Variants of a minibinder against a DsrE family protein

The target was a DsrE family protein from Thermoprotei.

Target sequence: MPNCRENIKRQPPSELTMTKVLFLVVSGDEKMDLALTMAANAVTKKLYEDLKVIFFGPSEERLLKLEGPAKDNFEKLLSGGAIDSSCVNYANNKGIKDAIAKLNVKLMPAGDRLSYYLNNGYQVVTF

Starting binder sequence: MLYRLIRELARRLSPEFQAAVEAAVDRAEREGTEDALFAFTMSTRPSRLSERERKLNILVGEVAGQAGAGRAGLLEAKLEEFARFLEAQ

This is the structural model for those sequences.
């Protein structure tokens, strides 16, 4: 393995930037728990310039049932400002708007928030 | 207090962006709600903003979404960190 050919780092543009990431969490199962773990670790280790989380779909129901490490990671992300919103339309259709609001999660149209982050240069990772 | 910091930071950016931010903050203060701040962040075309303006726009959105959840101190610290970032430019 020729280590001398390891990446010649290109000079970034005049502003140094790291990746901005949006975690779009759809799954209402174990995949959500893994997403919360990955997000919490990424924030702790400062792996990205910024990380935001949007809950859209079945994950919004699982929010109300989180336990153990998944709950701890959610609370860390919430208190650190990483949780952007939960989809208001899905929550309304499932009758869970008030329950989500009690978790101090903002309810917004997911399409509007997703497009907002994409237009601000975020890359999306979907779970 | 968060609104005062936002106005101060906007003064360090383009006059057009500053005017838009101040109008949104003035409206949020008059209405007693952060809705005008959210509307402002969502209506701003990111392609017309500098990278520093986009960063403040994101922070304004955090203030609008999270200030009422007992996070004012965290948000103030983030705004002050951004101020230091601007001074290092």
């Amino acid at each position: 393995m020729p280590n001398c050919r390891e990446n010649i780092k290109r000079q970034p543009p005049s502003e140094l930037t790291m990746t901005k990431v949006l975690f779009l969490v759809v799954s209402g199962d174990e995949k959500m728990d893994l997403a919360l773990t990955m997000a919490a670790n990424a924030v702790t280790k400062k792996l990205y310039e910024d990380l935001k989380v949007i809950f859209f779909g079945p994950s919004e129901e699982r929010l109300l049932k989180l336990e153990g490490p998944a709950k701890d990671n959610f609370e860390k992300l919430l208190s650190g400002g990483a949780i952007d919103s939960s989809c208001v339309n899905y929550a309304n259709n499932k009758g869970i708007k008030d329950a989500i609001a009690k978790l101090n999660v903002k309810l917004m149209p997911a399409g509007d928030r997703l497009s907002y982050y994409l237009n601000n240069g975020y890359q999306v990772v979907t779970f | 207090m968060l609104y005062r910091l936002i106005r101060e930071l906007a003064r360090r950016l383009s006059p057009e962006f500053q005017a838009a931010v101040e109008a949104a903050v003035d409206r949020a203060e008059r209405e007693g709600t952060e809705d005008a701040l959210f509307a402002f962040t969502m209506s701003t075309r990111p392609s017309r903003l500098s990278e520093r303006e986009r960063k403040l726009n994101i922070l304004v959105g955090e203030v609008a979404g999270q200030a009422g959840a007992g996070r004012a101190g965290l948000l103030e610290a983030k705004l002050e960190e951004f101020a230091r970032f601007l001074e290092a430019q």

All structures and binding outcomes described here were predicted by computation, and none was measured.

The first candidate had tyrosine in place of Arg52, a residue on the binder's fourth helix with no consistent contact with the target. The calculation disfavored it, and the starting design remained the incumbent. The variant could not be placed reliably on the target, and the contacts offered no explanation.

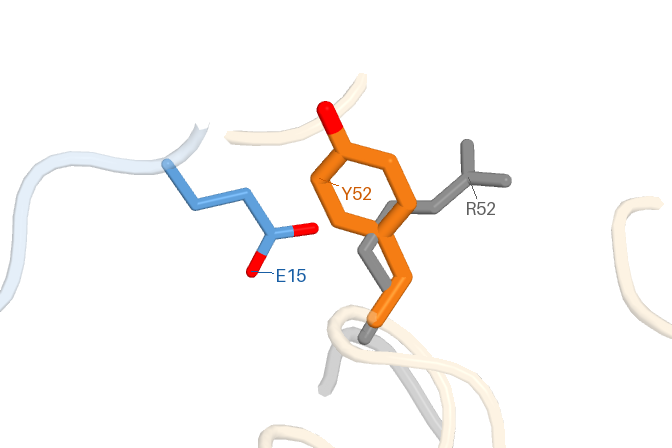
Tyrosine (orange) in place of binder Arg52 (gray), laid onto the earlier design's pose, with target Glu15 in blue. Dashes in these pictures mark polar contacts in a single prediction; the text follows the consensus of the predictions, so the two can differ.

The next candidate put histidine in place of Arg71, on the binder's fifth helix. The arginine lay against target Leu78 and hydrogen-bonded to its backbone. This mutation was predicted to impair binding. No dependable model of the complex emerged, but histidine may have been too short to reach that backbone.

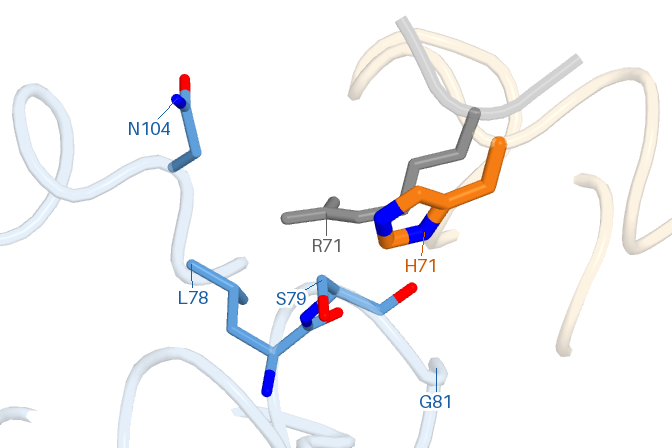
Histidine in place of binder Arg71, with target Leu78, Ser79, Gly81 and Asn104.

Glutamine was then tried in place of the same Arg71, again changing the partner of target Leu78. It was disfavored relative to the incumbent, and its binding mode was uncertain. Since glutamine can also donate hydrogen bonds, arginine's reach or charge probably mattered.

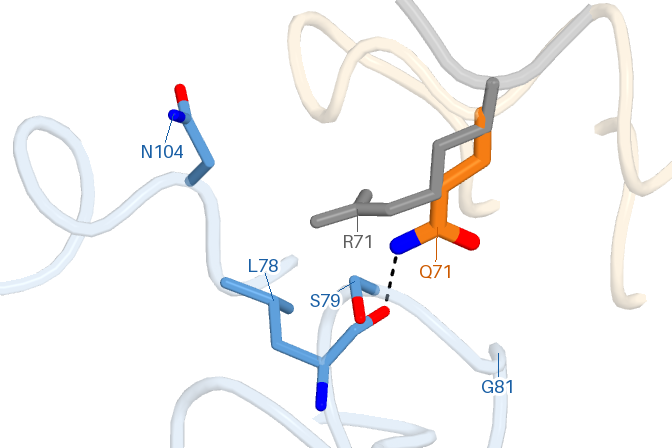
Glutamine in place of binder Arg71, beside target Leu78, Ser79, Gly81 and Asn104.

On the binder's fourth helix, arginine went in place of Glu62, which rested against target Lys52 in a salt bridge while lying close to the like-charged target Asp50. The calculation disfavored the mutation. It gave no trustworthy placement, though reversing the charge presumably turned attraction to the lysine into repulsion.

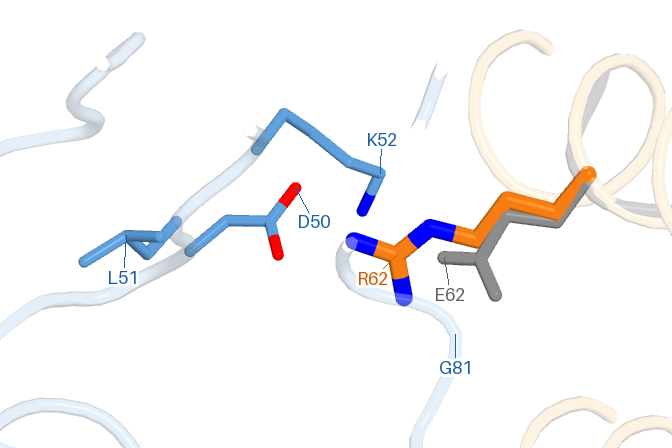
Arginine in place of binder Glu62, laid onto the earlier design's pose, with target Asp50, Leu51, Lys52 and Gly81.

Another candidate had aspartate in place of Glu62, shortening the acid near target Lys52 and Asp50. It was predicted to improve binding and became the incumbent. Asp62 kept the salt bridge and was clear of Asp50 in this model, so it may have held the attraction with less repulsion. The gain came despite the loss of hydrogen bonds from binder Asn57 to target Tyr116 and from binder Gln66 to the backbone of target Ile83.

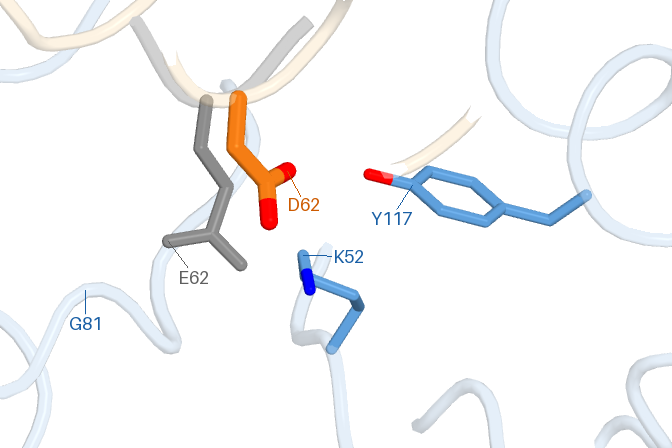
Aspartate in place of binder Glu62, with target Lys52, Gly81 and Tyr117.

A turn further along that helix, asparagine was put in place of Gln66, which sat against target Gly81 and hydrogen-bonded to its backbone. Predicted binding was impaired. Asn66 only grazed target Leu78, Gly81 and Ile83, although binder Arg71 gained contact with target Ser79. With one methylene fewer, the amide apparently fell short of the backbone.

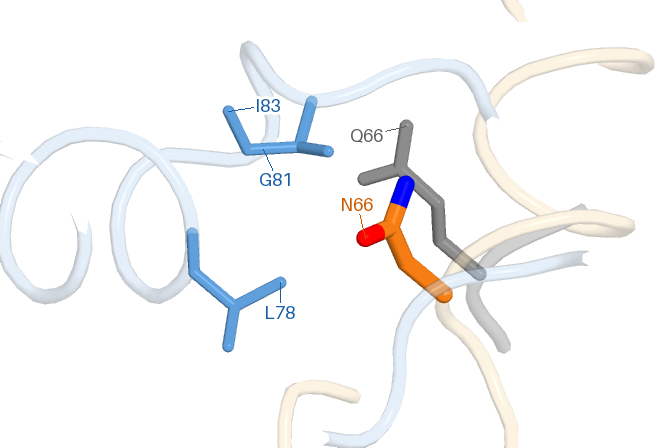
Asparagine in place of binder Gln66, with target Leu78, Gly81 and Ile83.

Methionine in place of Phe85 altered a site on the binder's fifth helix that had no lasting contact with the target. The calculation was essentially indifferent, and the incumbent stayed. Methionine did not engage the target either, as would be expected for a position outside the interface.

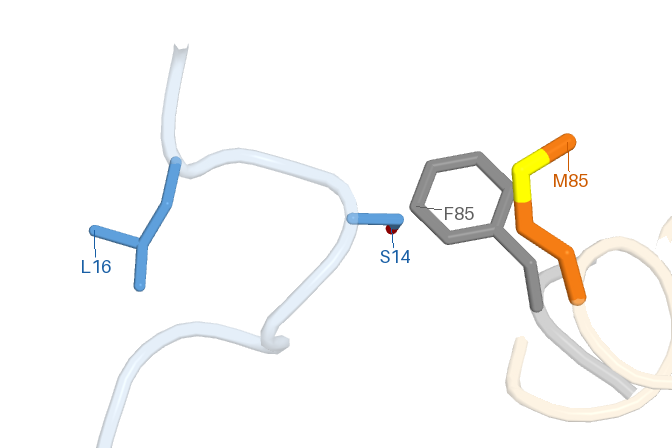
Methionine in place of binder Phe85, with target Ser14 and Leu16.

Alanine in place of binder Arg71 removed most of the side chain that touched target Leu78 and bonded to its backbone. This candidate was disfavored. Ala71 merely brushed target Ser79, and binder Glu51 no longer sat near the like charge of target Glu49. Together with histidine and glutamine, the result suggested that this site needed a long, positively charged hydrogen-bond donor.

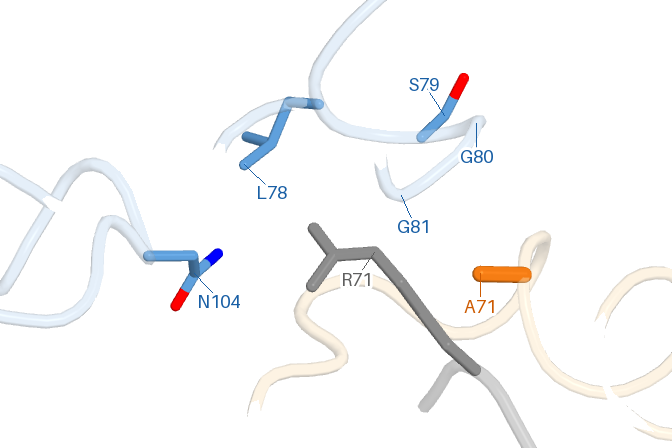
Alanine in place of binder Arg71, with target Leu78, Ser79, Gly80, Gly81 and Asn104.

Next came isoleucine in place of Gly65, on the binder's fourth helix, where the glycine made only glancing contact with target Lys106. The calculation favored it, and it joined Asp62 in the incumbent. Ile65 nestled against target Lys106 and Met108, while binder Phe38 lost contact with Lys106 and binder Met42 with target Arg113. The branched side chain probably filled empty space beside the methionine and the aliphatic stem of the lysine, and replacing glycine may also have steadied the helix.

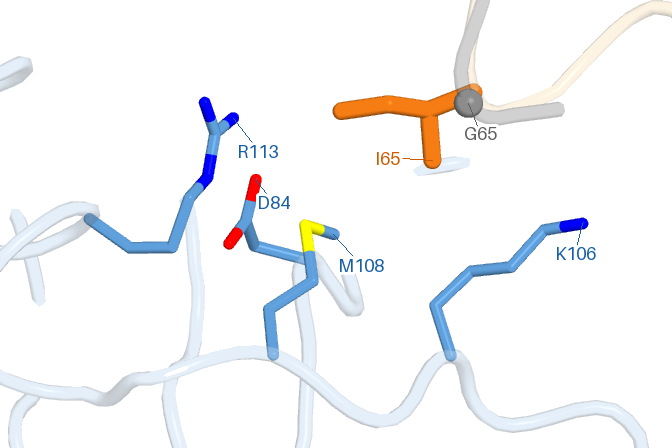
Isoleucine in place of binder Gly65, with target Asp84, Lys106, Met108 and Arg113.

Valine was tried in place of Lys55, which reached from the same binder helix to form a salt bridge with target Glu49. The mutation was predicted to impair binding severely. Val55 had no regular partner on the target. Loss of the ion pair was the likeliest cause, perhaps compounded by valine's low helix propensity.

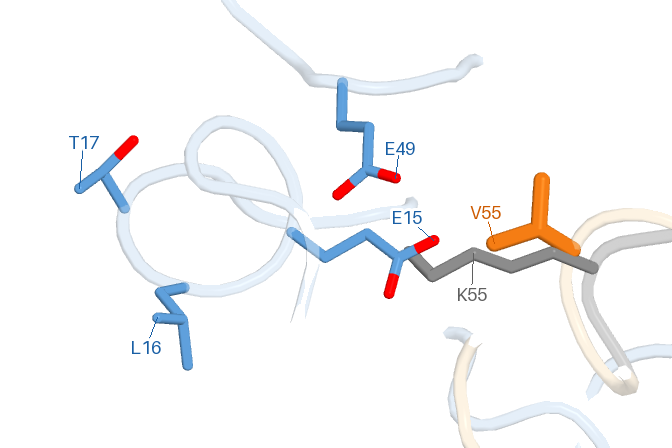
Valine in place of binder Lys55, with target Glu15, Leu16, Thr17 and Glu49.

The following candidate carried asparagine in place of binder Asp62, the salt-bridge partner of target Lys52. It was strongly disfavored, and the calculation could not settle on a bound arrangement. Asparagine is nearly the same size as aspartate but neutral, which pointed to the negative charge as the important feature.

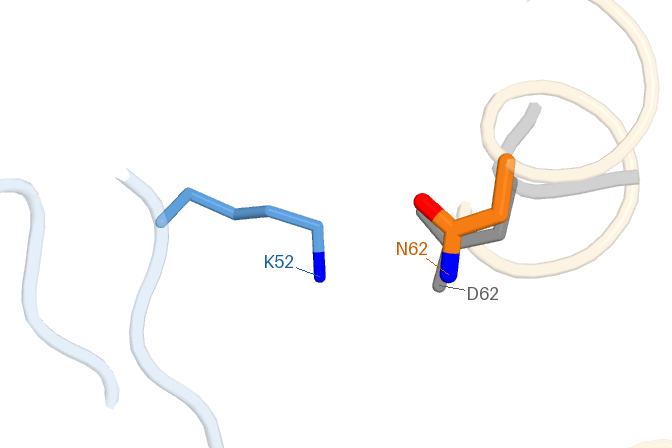
Asparagine in place of binder Asp62, with target Lys52.

On the binder's fifth helix, leucine went in place of Lys78, whose positive charge lay near that of target Lys52. A large impairment of binding was predicted. Leu78 made no sustained contact with the target. Removing a like charge might have been expected to help, so the contacts did not explain the result.

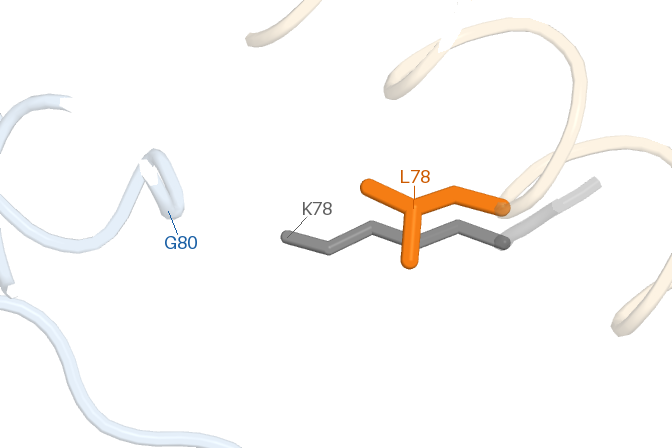
Leucine in place of binder Lys78, with target Gly80.

A turn earlier on that helix, valine was put in place of Leu74, which leaned on target Gly80. This candidate was favored and took over as the incumbent. Val74 met the same glycine, so the contacts gave no clear reason. A compact side chain may simply have fitted better against a stretch of exposed backbone.

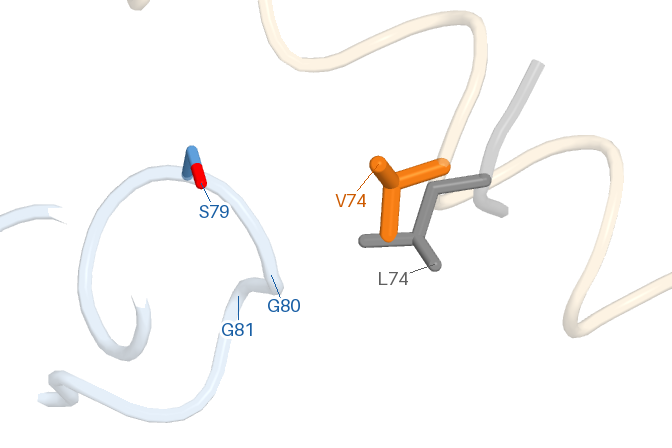
Valine in place of binder Leu74, with target Ser79, Gly80 and Gly81.

Tyrosine in place of Ile58 changed a residue of the binder's fourth helix that was tucked among target Tyr116, Tyr117, Asn120 and Tyr122. The calculation disfavored it heavily. No convincing complex was obtained, plausibly because a long, rigid ring could not fit where isoleucine had sat among the target's aromatic side chains.

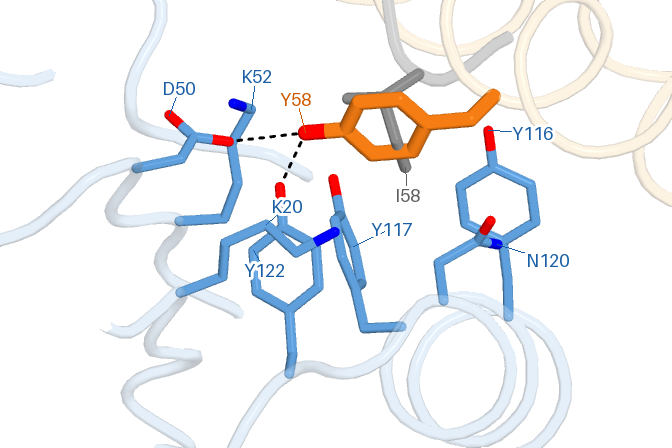
Tyrosine in place of binder Ile58, with target residues including Tyr116, Tyr117, Asn120 and Tyr122.

Arginine was then put in place of binder Gln66, which still touched target Gly81 and bonded to its backbone. Predicted binding was greatly impaired. Arg66 only skimmed target Lys106, and the binder shifted on the target. Its Thr41 gained a hydrogen bond to target Arg113 and its Ile65 met target Lys52, but its Asp62 moved near target Asp50. Binder Glu51 left both its salt bridge with target Lys20 and its like-charged neighbor, target Glu49, and binder Ile58 lost target Tyr117. With both a shorter and a longer replacement disfavored, glutamine seemed well matched to the distance to Gly81.

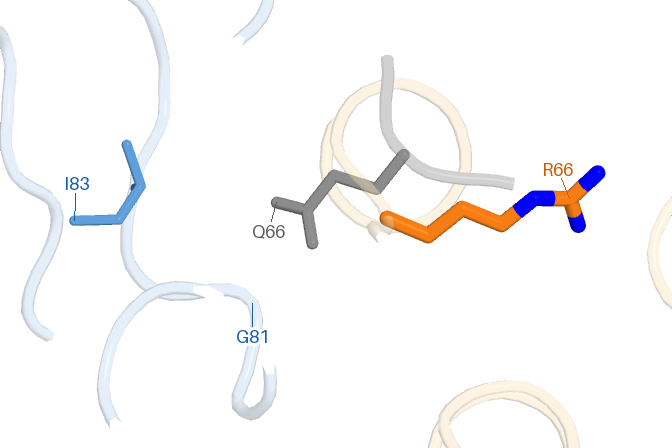
Arginine in place of binder Gln66, with target Gly81 and Ile83.

In the loop between the binder's third and fourth helices, alanine went in place of Pro46, which rested on target Asn119 and Asn120. Predicted binding was about unchanged, and the incumbent kept its proline. Ala46 touched the same residues, suggesting that this contact did not depend on the ring.

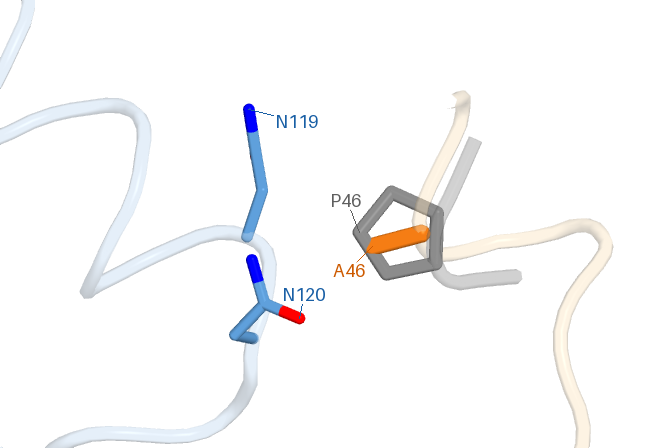
Alanine in place of binder Pro46, with target Asn119 and Asn120.

Another candidate had methionine in place of binder Lys78, the residue near target Lys52. The calculation disfavored it by a wide margin. Met78 made marginal contact with target Gly80, and binder Phe38 regained target Lys106. However, binder Glu51 lost its salt bridge to target Lys20, and binder Gln66 its hydrogen bond to target Gly81. As both hydrophobic replacements fared badly, the lysine may have supported the binder's own structure or orientation.

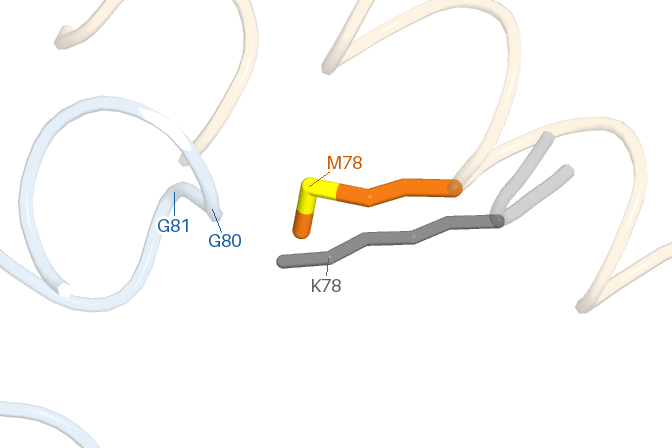
Methionine in place of binder Lys78, with target Gly80 and Gly81.

On the binder's third helix, leucine was tried in place of Phe38, which in the incumbent lay against target Met108 and Arg113. The mutation was predicted to improve binding and was carried forward. Leu38 retained only the contact with Met108, which binder Met42 now also reached, and binder Ala69 settled against target Asn104. The smaller side chain may have let these neighbors close in. That apparently outweighed the loss of the salt bridge from binder Glu51 to target Lys20 and the approach of binder Asp62 to target Asp50.

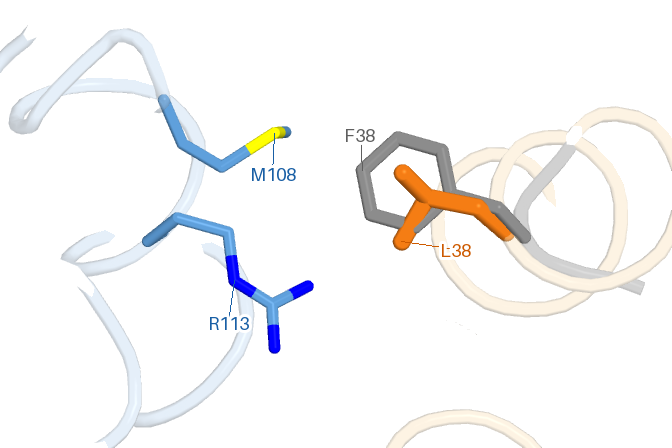
Leucine in place of binder Phe38, with target Met108 and Arg113.

Serine in place of Thr41, on the same binder helix, trimmed a residue that lightly touched target Tyr116. The calculation showed no real preference, so the mutation was not kept. Ser41 touched the tyrosine just as lightly, and binder Gln66 recovered its hydrogen bond to the backbone of target Ile83. The threonine's methyl group seemed to contribute little.

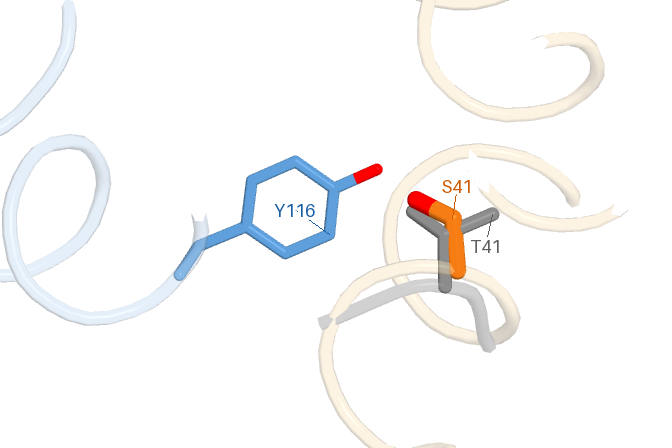
Serine in place of binder Thr41, with target Tyr116.

The best design overall had leucine in place of Phe38, aspartate in place of Glu62, isoleucine in place of Gly65 and valine in place of Leu74. It was strongly favored over the starting design, and its interface was predicted with confidence.

Final binder sequence: MLYRLIRELARRLSPEFQAAVEAAVDRAEREGTEDALLAFTMSTRPSRLSERERKLNILVGDVAIQAGAGRAGVLEAKLEEFARFLEAQ

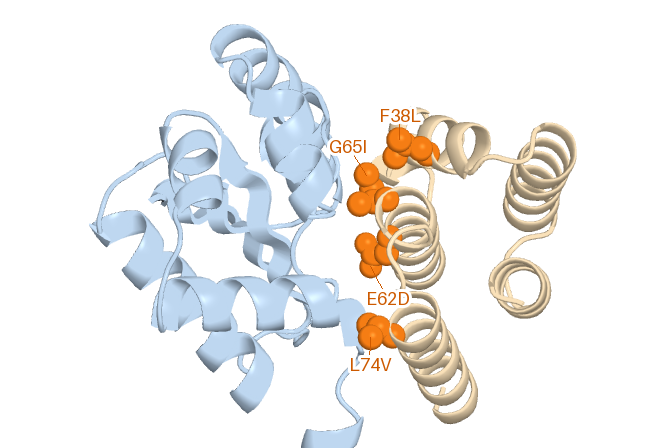
The whole final complex, with the target in pale blue, the binder in pale orange and the side chains that differ from the start as orange spheres.

Taken together, the predictions favored an interface built on the binder's fourth helix, with hydrophobic side chains of moderate size at its center. Binder Ile58 lay against target Tyr116 and Asn120, and binder Ile65 against target Asp84, Lys106, Met108 and Arg113. From the flanking helices, binder Leu38 and Met42 covered target Met108, and a compact Val74 met target Gly80. Around this core, the calculation preferred a short acid at binder position 62 for target Lys52, a lysine at 55 for target Glu49, and a glutamine at 66 for the backbone of target Gly81. It also preferred arginine at 71, which in the final model lay on target Leu78 and hydrogen-bonded to the backbone of target Asn104.

Binder positions 41, 46 and 85 each tolerated the one replacement tried. The predictions argued against a bulky aromatic at 58, neutralizing or reversing the charge at 62, removing the lysine at 55, changing the reach at 66 and shortening the side chain at 71. They also disfavored tyrosine at 52 and hydrophobic residues at 78, so the basic residues there appeared worth keeping even without an attractive partner on the target.